Engineer: The target is the bacterial RQC P-site tRNA stabilizing factor: MRLDLFLKWSRVILRRTLAKETCDAGRVTVNGQEARAGREVRVGDTISIRFPRRKLTLRVRSIPSHAPSKEGAHEMIELLGSGAVE

The starting antibody Fv, numbered sequentially along each chain, is: VH: QVQLQQSGPRLVRPSQTLSLTCAISGDSISNTNYFWSWIRQSPSRGLEWLGRTYVSEDGDNDYAVSVKSRITVNPDTSRNQFTLQLNSVTPEDTALYYCARQANPGGSILLGAFDYWGQGTLVTVSS VL: QSALTQPASVSGSPGQSITISCTGTSSDRRYFAAVNWYQQHPDKAPKVLLYEDSRRPSGVSSRFSGSKSGNTASLTISGLQAEDQADYHCSSYLNVTDDVFGGGTKLTVL

Here is the predicted structure of the unmutated complex.
Amino acid sequence: MRLDLFLKWSRVILRRTLAKETCDAGRVTVNGQEARAGREVRVGDTISIRFPRRKLTLRVRSIPSHAPSKEGAHEMIELLGSGAVE
Amino acid sequence: QVQLQQSGPRLVRPSQTLSLTCAISGDSISNTNYFWSWIRQSPSRGLEWLGRTYVSEDGDNDYAVSVKSRITVNPDTSRNQFTLQLNSVTPEDTALYYCARQANPGGSILLGAFDYWGQGTLVTVSS
Amino acid sequence: QSALTQPASVSGSPGQSITISCTGTSSDRRYFAAVNWYQQHPDKAPKVLLYEDSRRPSGVSSRFSGSKSGNTASLTISGLQAEDQADYHCSSYLNVTDDVFGGGTKLTVL
């Protein structure tokens, strides 16, 4: 699954255009490597996102075959941490 | 300065629809850094978040599980306001209703605080 | 039962420091990603005191401070004053999308 679509379907970033922009601005890593919007994401990957004032780190738990419900989106991720950034 | 001004009926009969409006000044409902939420407060349940709206082409509303079968929150960009509709009310829906602006920096799932609140509307559901 | 537990009441004398706790009742870390605190005087809307665990908005006194450790967040009010007598609410979010409030704490200044 594309990284930008994963972020949208998991509701980590609520708009796909913003997810794409965030990736392509270099604010997202997959397994410690900077990743652009088209990067393939797999179960077990660790994703880190730099938001304004906050950094979110998560693990990919599942990748559904179709757009999930709000509850199903919740099951796609395991939150590993969140905290302030400078 | 951001201000939220509430309006709407204060008495609603059981089985009818509760409808409230929140008018925004000093900010735009289309500001992508914020959600626009409804919260209610009662002695038995304290503060209870009900739902939020976000104006975008992909915009999804979020609703609390307890009310999601009965609630709608609608933005109105032309009037810079948003509404609450809660269908099929019972006396248990009697509460003080607030609208509030909610920070959402970066469009993330990490929701922020409710930084501006309306004045509150006490809605009584009674025959 | 709220997913966030606060004591129902706390009290203190002017000049003392008091602490109000807010504890998540789930082992799921997502309930505690960011904790916010609100002060509510009688017949008034809540007002944000702290956001993102410990950040103060402009205009909020430095007597209000916050911390978080494990699944417990704390609001500390130092130099307690009569006008601090109010209800205090914590909030966070449940299941990454739904907001949740604690049950609230009534602070009495003796």

Analyst: All structures and binding effects here are computed by a model, not measured.

Engineer: What do VH S56A and VL T97F do in round 1?

Analyst: The design is predicted to bind better and becomes the running best. In CDR-L3, VL T97 rests against target K70, whereas the larger F97 reaches target R11 and H74, both plausible partners for an aromatic ring. In CDR-H2, VH A56 sits against target R15, which the serine only grazes. Either edit could be responsible.

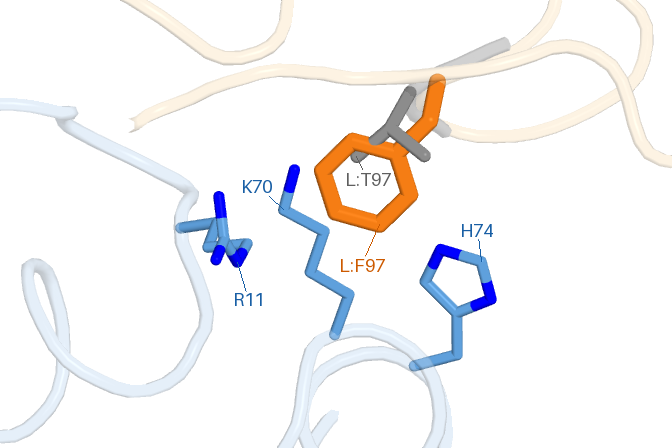
VL T97F is shown with the old side chain gray, the new one orange and target R11, K70 and H74 blue. Throughout, dashed lines are the polar contacts of just the one model drawn; some don't hold up in repeat predictions, and the text doesn't count them.

Engineer: Round 2 tries VH Y54E and VL V96R. How does it fare?

Analyst: It is predicted to bind worse, so neither edit stays. VH Y54 in CDR-H2 trades packing against target L14 for a glutamate salt bridge to target R15. VL R96 makes fuller contact than the valine, hydrogen bonding to the target A73 backbone and lying against H74 and I77. These gains may not repay the lost cover over hydrophobic target L14.

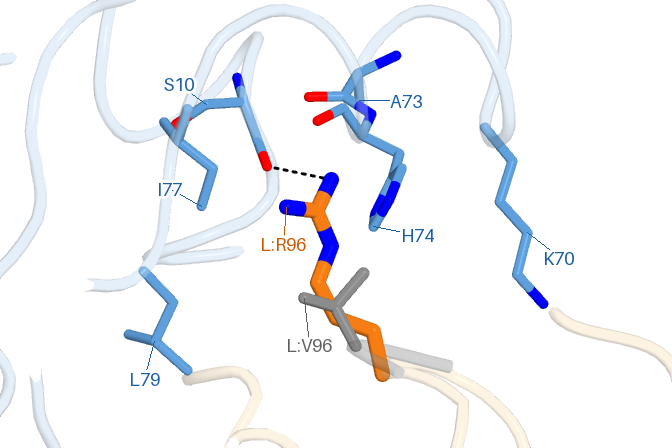
VL V96R is shown near target A73, H74, I77 and L79.

Engineer: And round 3, with VH E57Q, VH G107K and VL V96L?

Analyst: This variant is predicted to bind worse and is dropped. VH K107 in CDR-H3 keeps the glycine's backbone hydrogen bond to target L14, but VH Q57 loses faint contact with target R15 and R16. VL L96 settles against target L79 while VL R30 and Y31 lose their hold there, so the leucine may displace its neighbors.

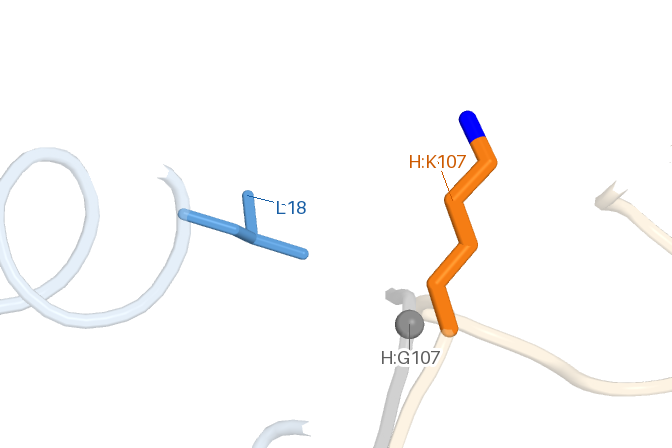
VH G107K is shown beside target L18.

Engineer: What about VH Y54N with VH P105S in round 4?

Analyst: The pair is predicted to bind worse, and the running best stands. Beforehand, VH Y54 lies against target L14, and VH P105 in CDR-H3 has no stable contact. The variant cannot be placed reliably, so its contacts offer no explanation, though both rounds that remove this tyrosine lose ground.

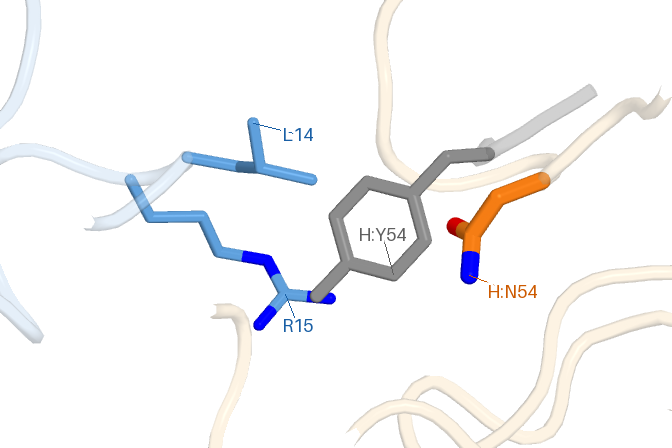
VH Y54N is shown with target L14 and R15.

Engineer: Round 5 combines VH N104L, VH L111F and VL V96R. What happens?

Analyst: It is predicted to bind better, and all three carry forward. In CDR-H3, VH L104 packs against target L14, which the asparagine only brushes. VH F111 reaches target F51 and R54, where the leucine has no lasting contact. VL R96 merely skims target E71, H74 and E75, so the added nonpolar packing seems the likelier cause, although no edit is isolated.

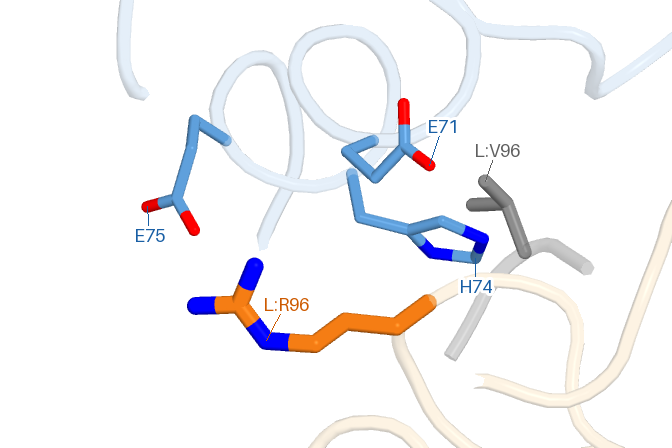
VL V96R is shown near target E71, H74 and E75, with the old binder laid onto the new pose.

Engineer: How do VH I109P and VL Y31R do in round 6?

Analyst: They give a new running best, predicted to bind better. VH I109 in CDR-H3 only grazes target R11, while proline sits against target L14 and may also stiffen the loop. In CDR-L1, VL position 31 hardly reaches target L79 with either side chain. The gain comes despite a lost salt bridge between VH D60 and target R11.

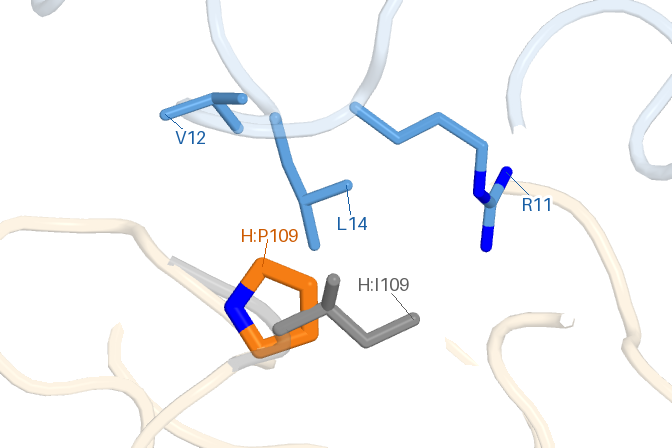
VH I109P is shown with target R11, V12 and L14.

Engineer: Round 7 brings VH T32D and VL N95G. What is the result?

Analyst: The design is predicted to bind far worse and is set aside. VH D32 in CDR-H1 keeps the threonine's packing against target R15 and adds a salt bridge. However, VL G95 in CDR-L3 gives up the asparagine's packing and backbone hydrogen bond with target H74, and other VL links to target R53 and R54 disappear. Those losses may outweigh the new charge pair.

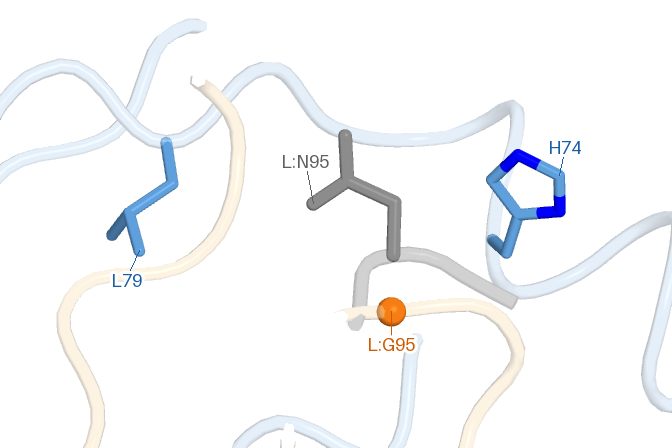
VL N95G is shown near target H74 and L79.

Engineer: What follows from VL D53Y, F97M and D98G in round 8?

Analyst: That combination is predicted to bind far worse, so none is kept. VL D53 in CDR-L2 loses its salt bridge to target R54, while VL F97 loses its packing and VL D98 its salt bridge at target K70. None of the replacements holds steady contact, which probably explains the drop.

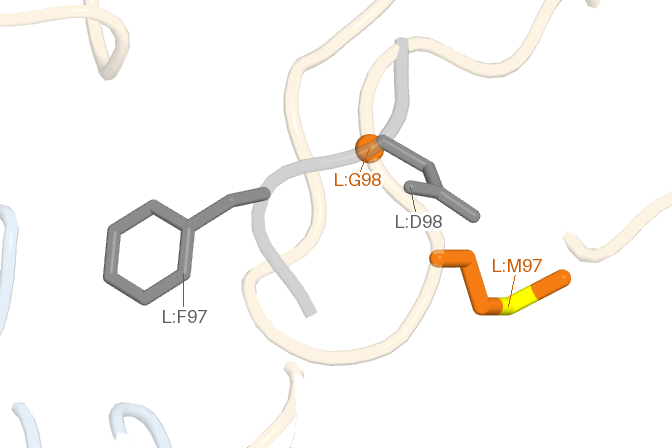
VL F97M and D98G are shown with the old binder laid onto the new pose and no target residue close enough to draw.

Engineer: And VH P109G with VL D98L in round 9?

Analyst: It is predicted to bind far worse, leaving the running best unchanged. The edits remove the proline that meets target L14 and the aspartate that pairs with target K70. Glycine might loosen CDR-H3, but without a dependable pose that is conjecture.

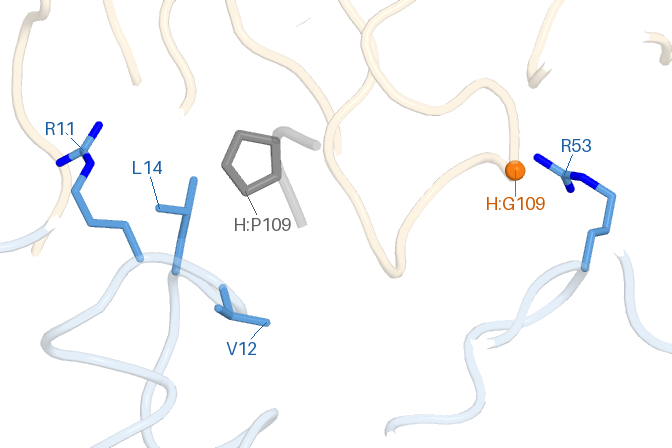
VH P109G is shown near target R11, V12, L14 and R53, with the variant laid onto the earlier design's pose.

Engineer: Round 10 tests VH E57L and VL E52Q. How does that go?

Analyst: The variant is predicted to bind far worse and is discarded. In the running best, VH E57 lies against target R15, and VL E52 in CDR-L2 forms a salt bridge with target R53 and a backbone hydrogen bond with R54. Both edits remove negative charge beside arginines, a plausible cost, but the new pose is too uncertain to interpret.

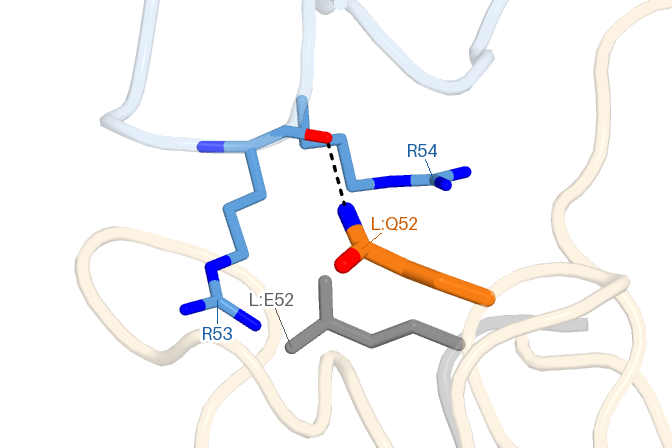
VL E52Q is shown with target R53 and R54.

Engineer: What do VH G107W and P109I give in round 11?

Analyst: A design that is predicted to bind far worse, so both are dropped. VH W107 reaches target L18 and F51 but lacks the glycine's backbone hydrogen bond to target L14. VH I109 only brushes target R11, and both it and VH L104 come away from target L14. The loop appears to lose its fit around that leucine.

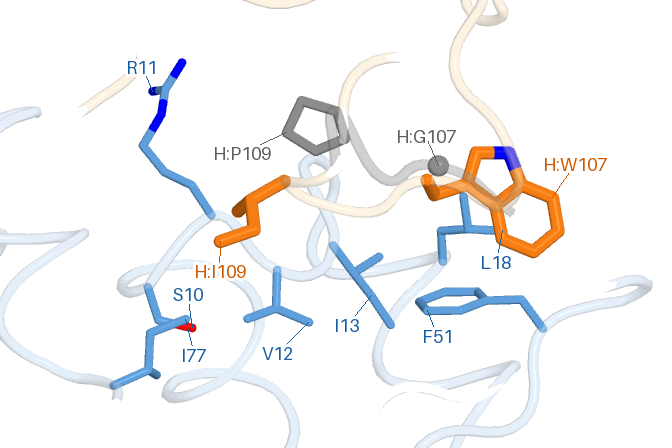
VH G107W and P109I are shown among target R11, V12, L18 and F51.

Engineer: Round 12 has VH P105L, P109W and F111Y. What is the outcome?

Analyst: It is predicted to bind far worse and goes no further. The pose shifts, with VH W109 meeting target V12, L56 and L79 instead of L14, while VH position 105 stays marginal. VH Y111 loses the phenylalanine's packing against target F51, R54 and L56, and VL E52 loses its bonds to target R53 and R54. Extra bulk may push the loop out of place.

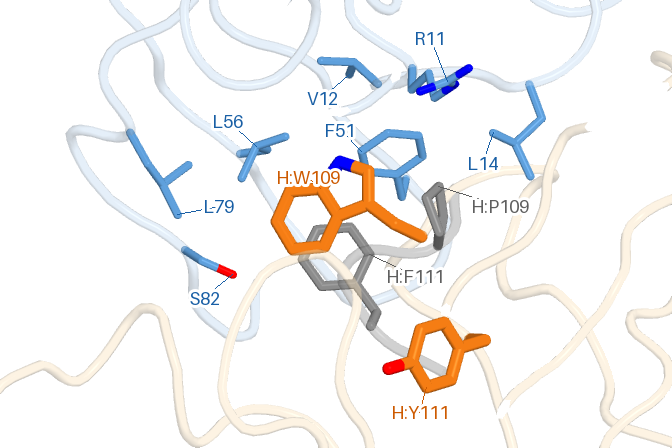
VH P109W and F111Y are shown with target V12, L14, F51, L56 and L79.

Engineer: How about VH T32R and G106P in round 13?

Analyst: This pair is predicted to bind far worse, and the running best holds. VH T32 originally rests against target R15, and VH G106 in CDR-H3 skims target I13, L18, F51 and P52. Arginine could repel target R15 and proline could distort the loop, but no trustworthy pose supports either idea.

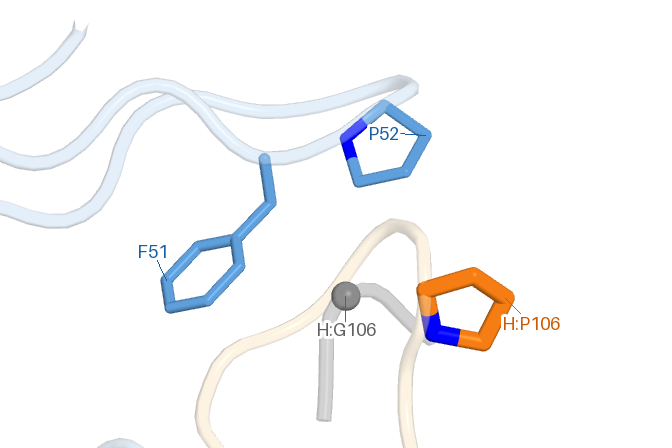
VH G106P is shown near target F51 and P52, with the variant laid onto the earlier design's pose.

Engineer: And round 14, with VH P105V and P109V?

Analyst: The design is predicted to bind far worse, so both prolines stay. VH V105 makes firmer contact with target P52, but VH V109 leaves target L14, and VL A33 loses its backbone hydrogen bonds to target R54 and S82. Valine is nonpolar too, which suggests that proline's shape or rigidity matters at one or both positions.

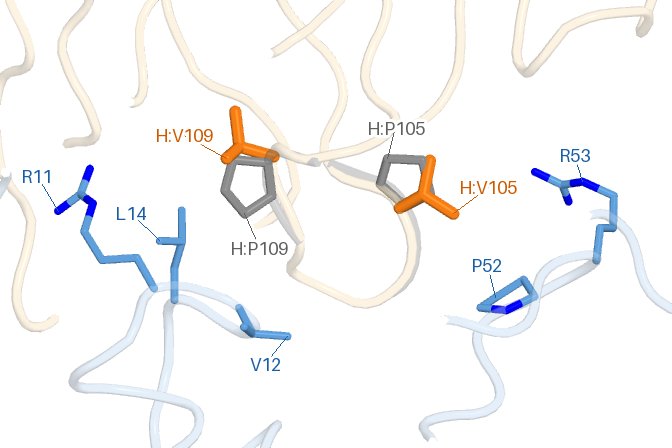
VH P105V and P109V are shown with target R11, V12, L14, P52 and R53.

Engineer: Round 15 tries VL R31Y and D98W. What happens?

Analyst: It is predicted to bind better and takes over as the running best. Where VL R31 only grazes target L79, the restored tyrosine lies against target H74 and I77 and hydrogen bonds to the H74 backbone. VL W98 exchanges a salt bridge for packing against target R11 and K70, while VH D60 pairs with that lysine. So VL position 98 apparently need not be acidic, and a broad ring may supply what glycine and leucine do not. The tyrosine could equally account for the gain.

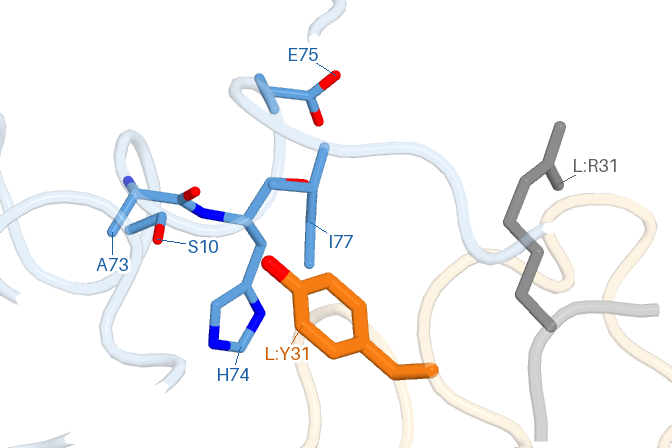
VL R31Y is shown near target A73, H74, E75 and I77, with the old binder laid onto the new pose.

Engineer: What do VH F35W and VL N95S do in round 16?

Analyst: The result is predicted to bind far worse, and neither is kept. VH W35 in CDR-H1 meets target L14 as the phenylalanine does, but VH P109 loses that contact, perhaps crowded by the larger ring. VL S95 only brushes target H74, without the asparagine's hydrogen bond.

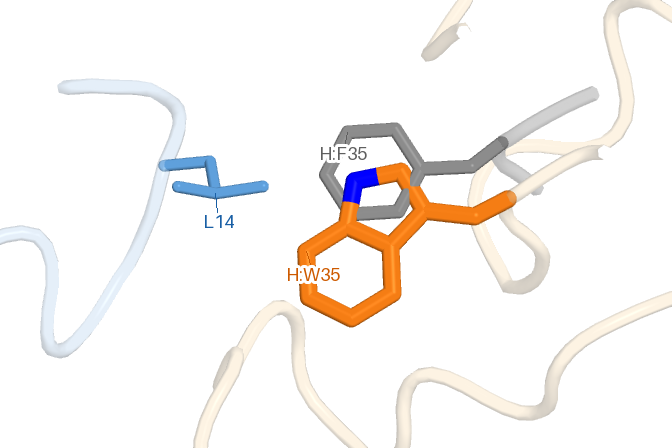
VH F35W is shown beside target L14.

Engineer: Which design is best overall?

Analyst: The one from round 15, which is predicted to bind far better than the start, with a confidently modelled interface. It carries VH S56A, N104L, I109P and L111F, plus VL V96R, T97F and D98W.

Its sequence is: VH: QVQLQQSGPRLVRPSQTLSLTCAISGDSISNTNYFWSWIRQSPSRGLEWLGRTYVAEDGDNDYAVSVKSRITVNPDTSRNQFTLQLNSVTPEDTALYYCARQALPGGSPLFGAFDYWGQGTLVTVSS VL: QSALTQPASVSGSPGQSITISCTGTSSDRRYFAAVNWYQQHPDKAPKVLLYEDSRRPSGVSSRFSGSKSGNTASLTISGLQAEDQADYHCSSYLNRFWDVFGGGTKLTVL

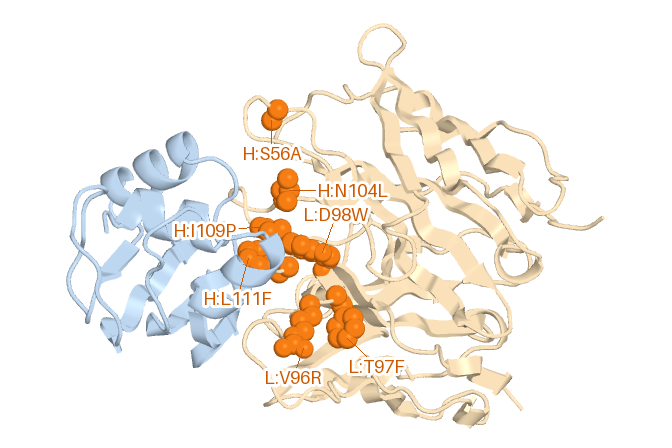
The whole final complex is shown with the target pale blue, the binder pale orange and side chains that differ from the start as orange spheres.

Engineer: What does this target want from a binder?

Analyst: The predictions favor a snug hydrophobic cradle for target L14, made of VH F35, Y54, L104 and P109, with a backbone hydrogen bond from VH G107. They also favor phenylalanine at VH position 111, against target F51, R54 and L56.

Around that core, acidic side chains suit the target's basic ones: VL E52 and D53 at target R53 and R54, and VH D60 and D62 at target K70. Aromatic packing also fits, with VL W98 against target R11 and K70 and VL Y31 against target H74 and I77. Asparagine at VL position 95 supplies a hydrogen bond to target H74.

The predictions disfavor designs that replace the glycines and prolines at the tip of CDR-H3, strip the CDR-L2 acids, shorten VL N95 or gain a salt bridge to target R15 while giving up packing. Because every round changes several residues, these preferences are inferred from combinations and are less certain for any single position.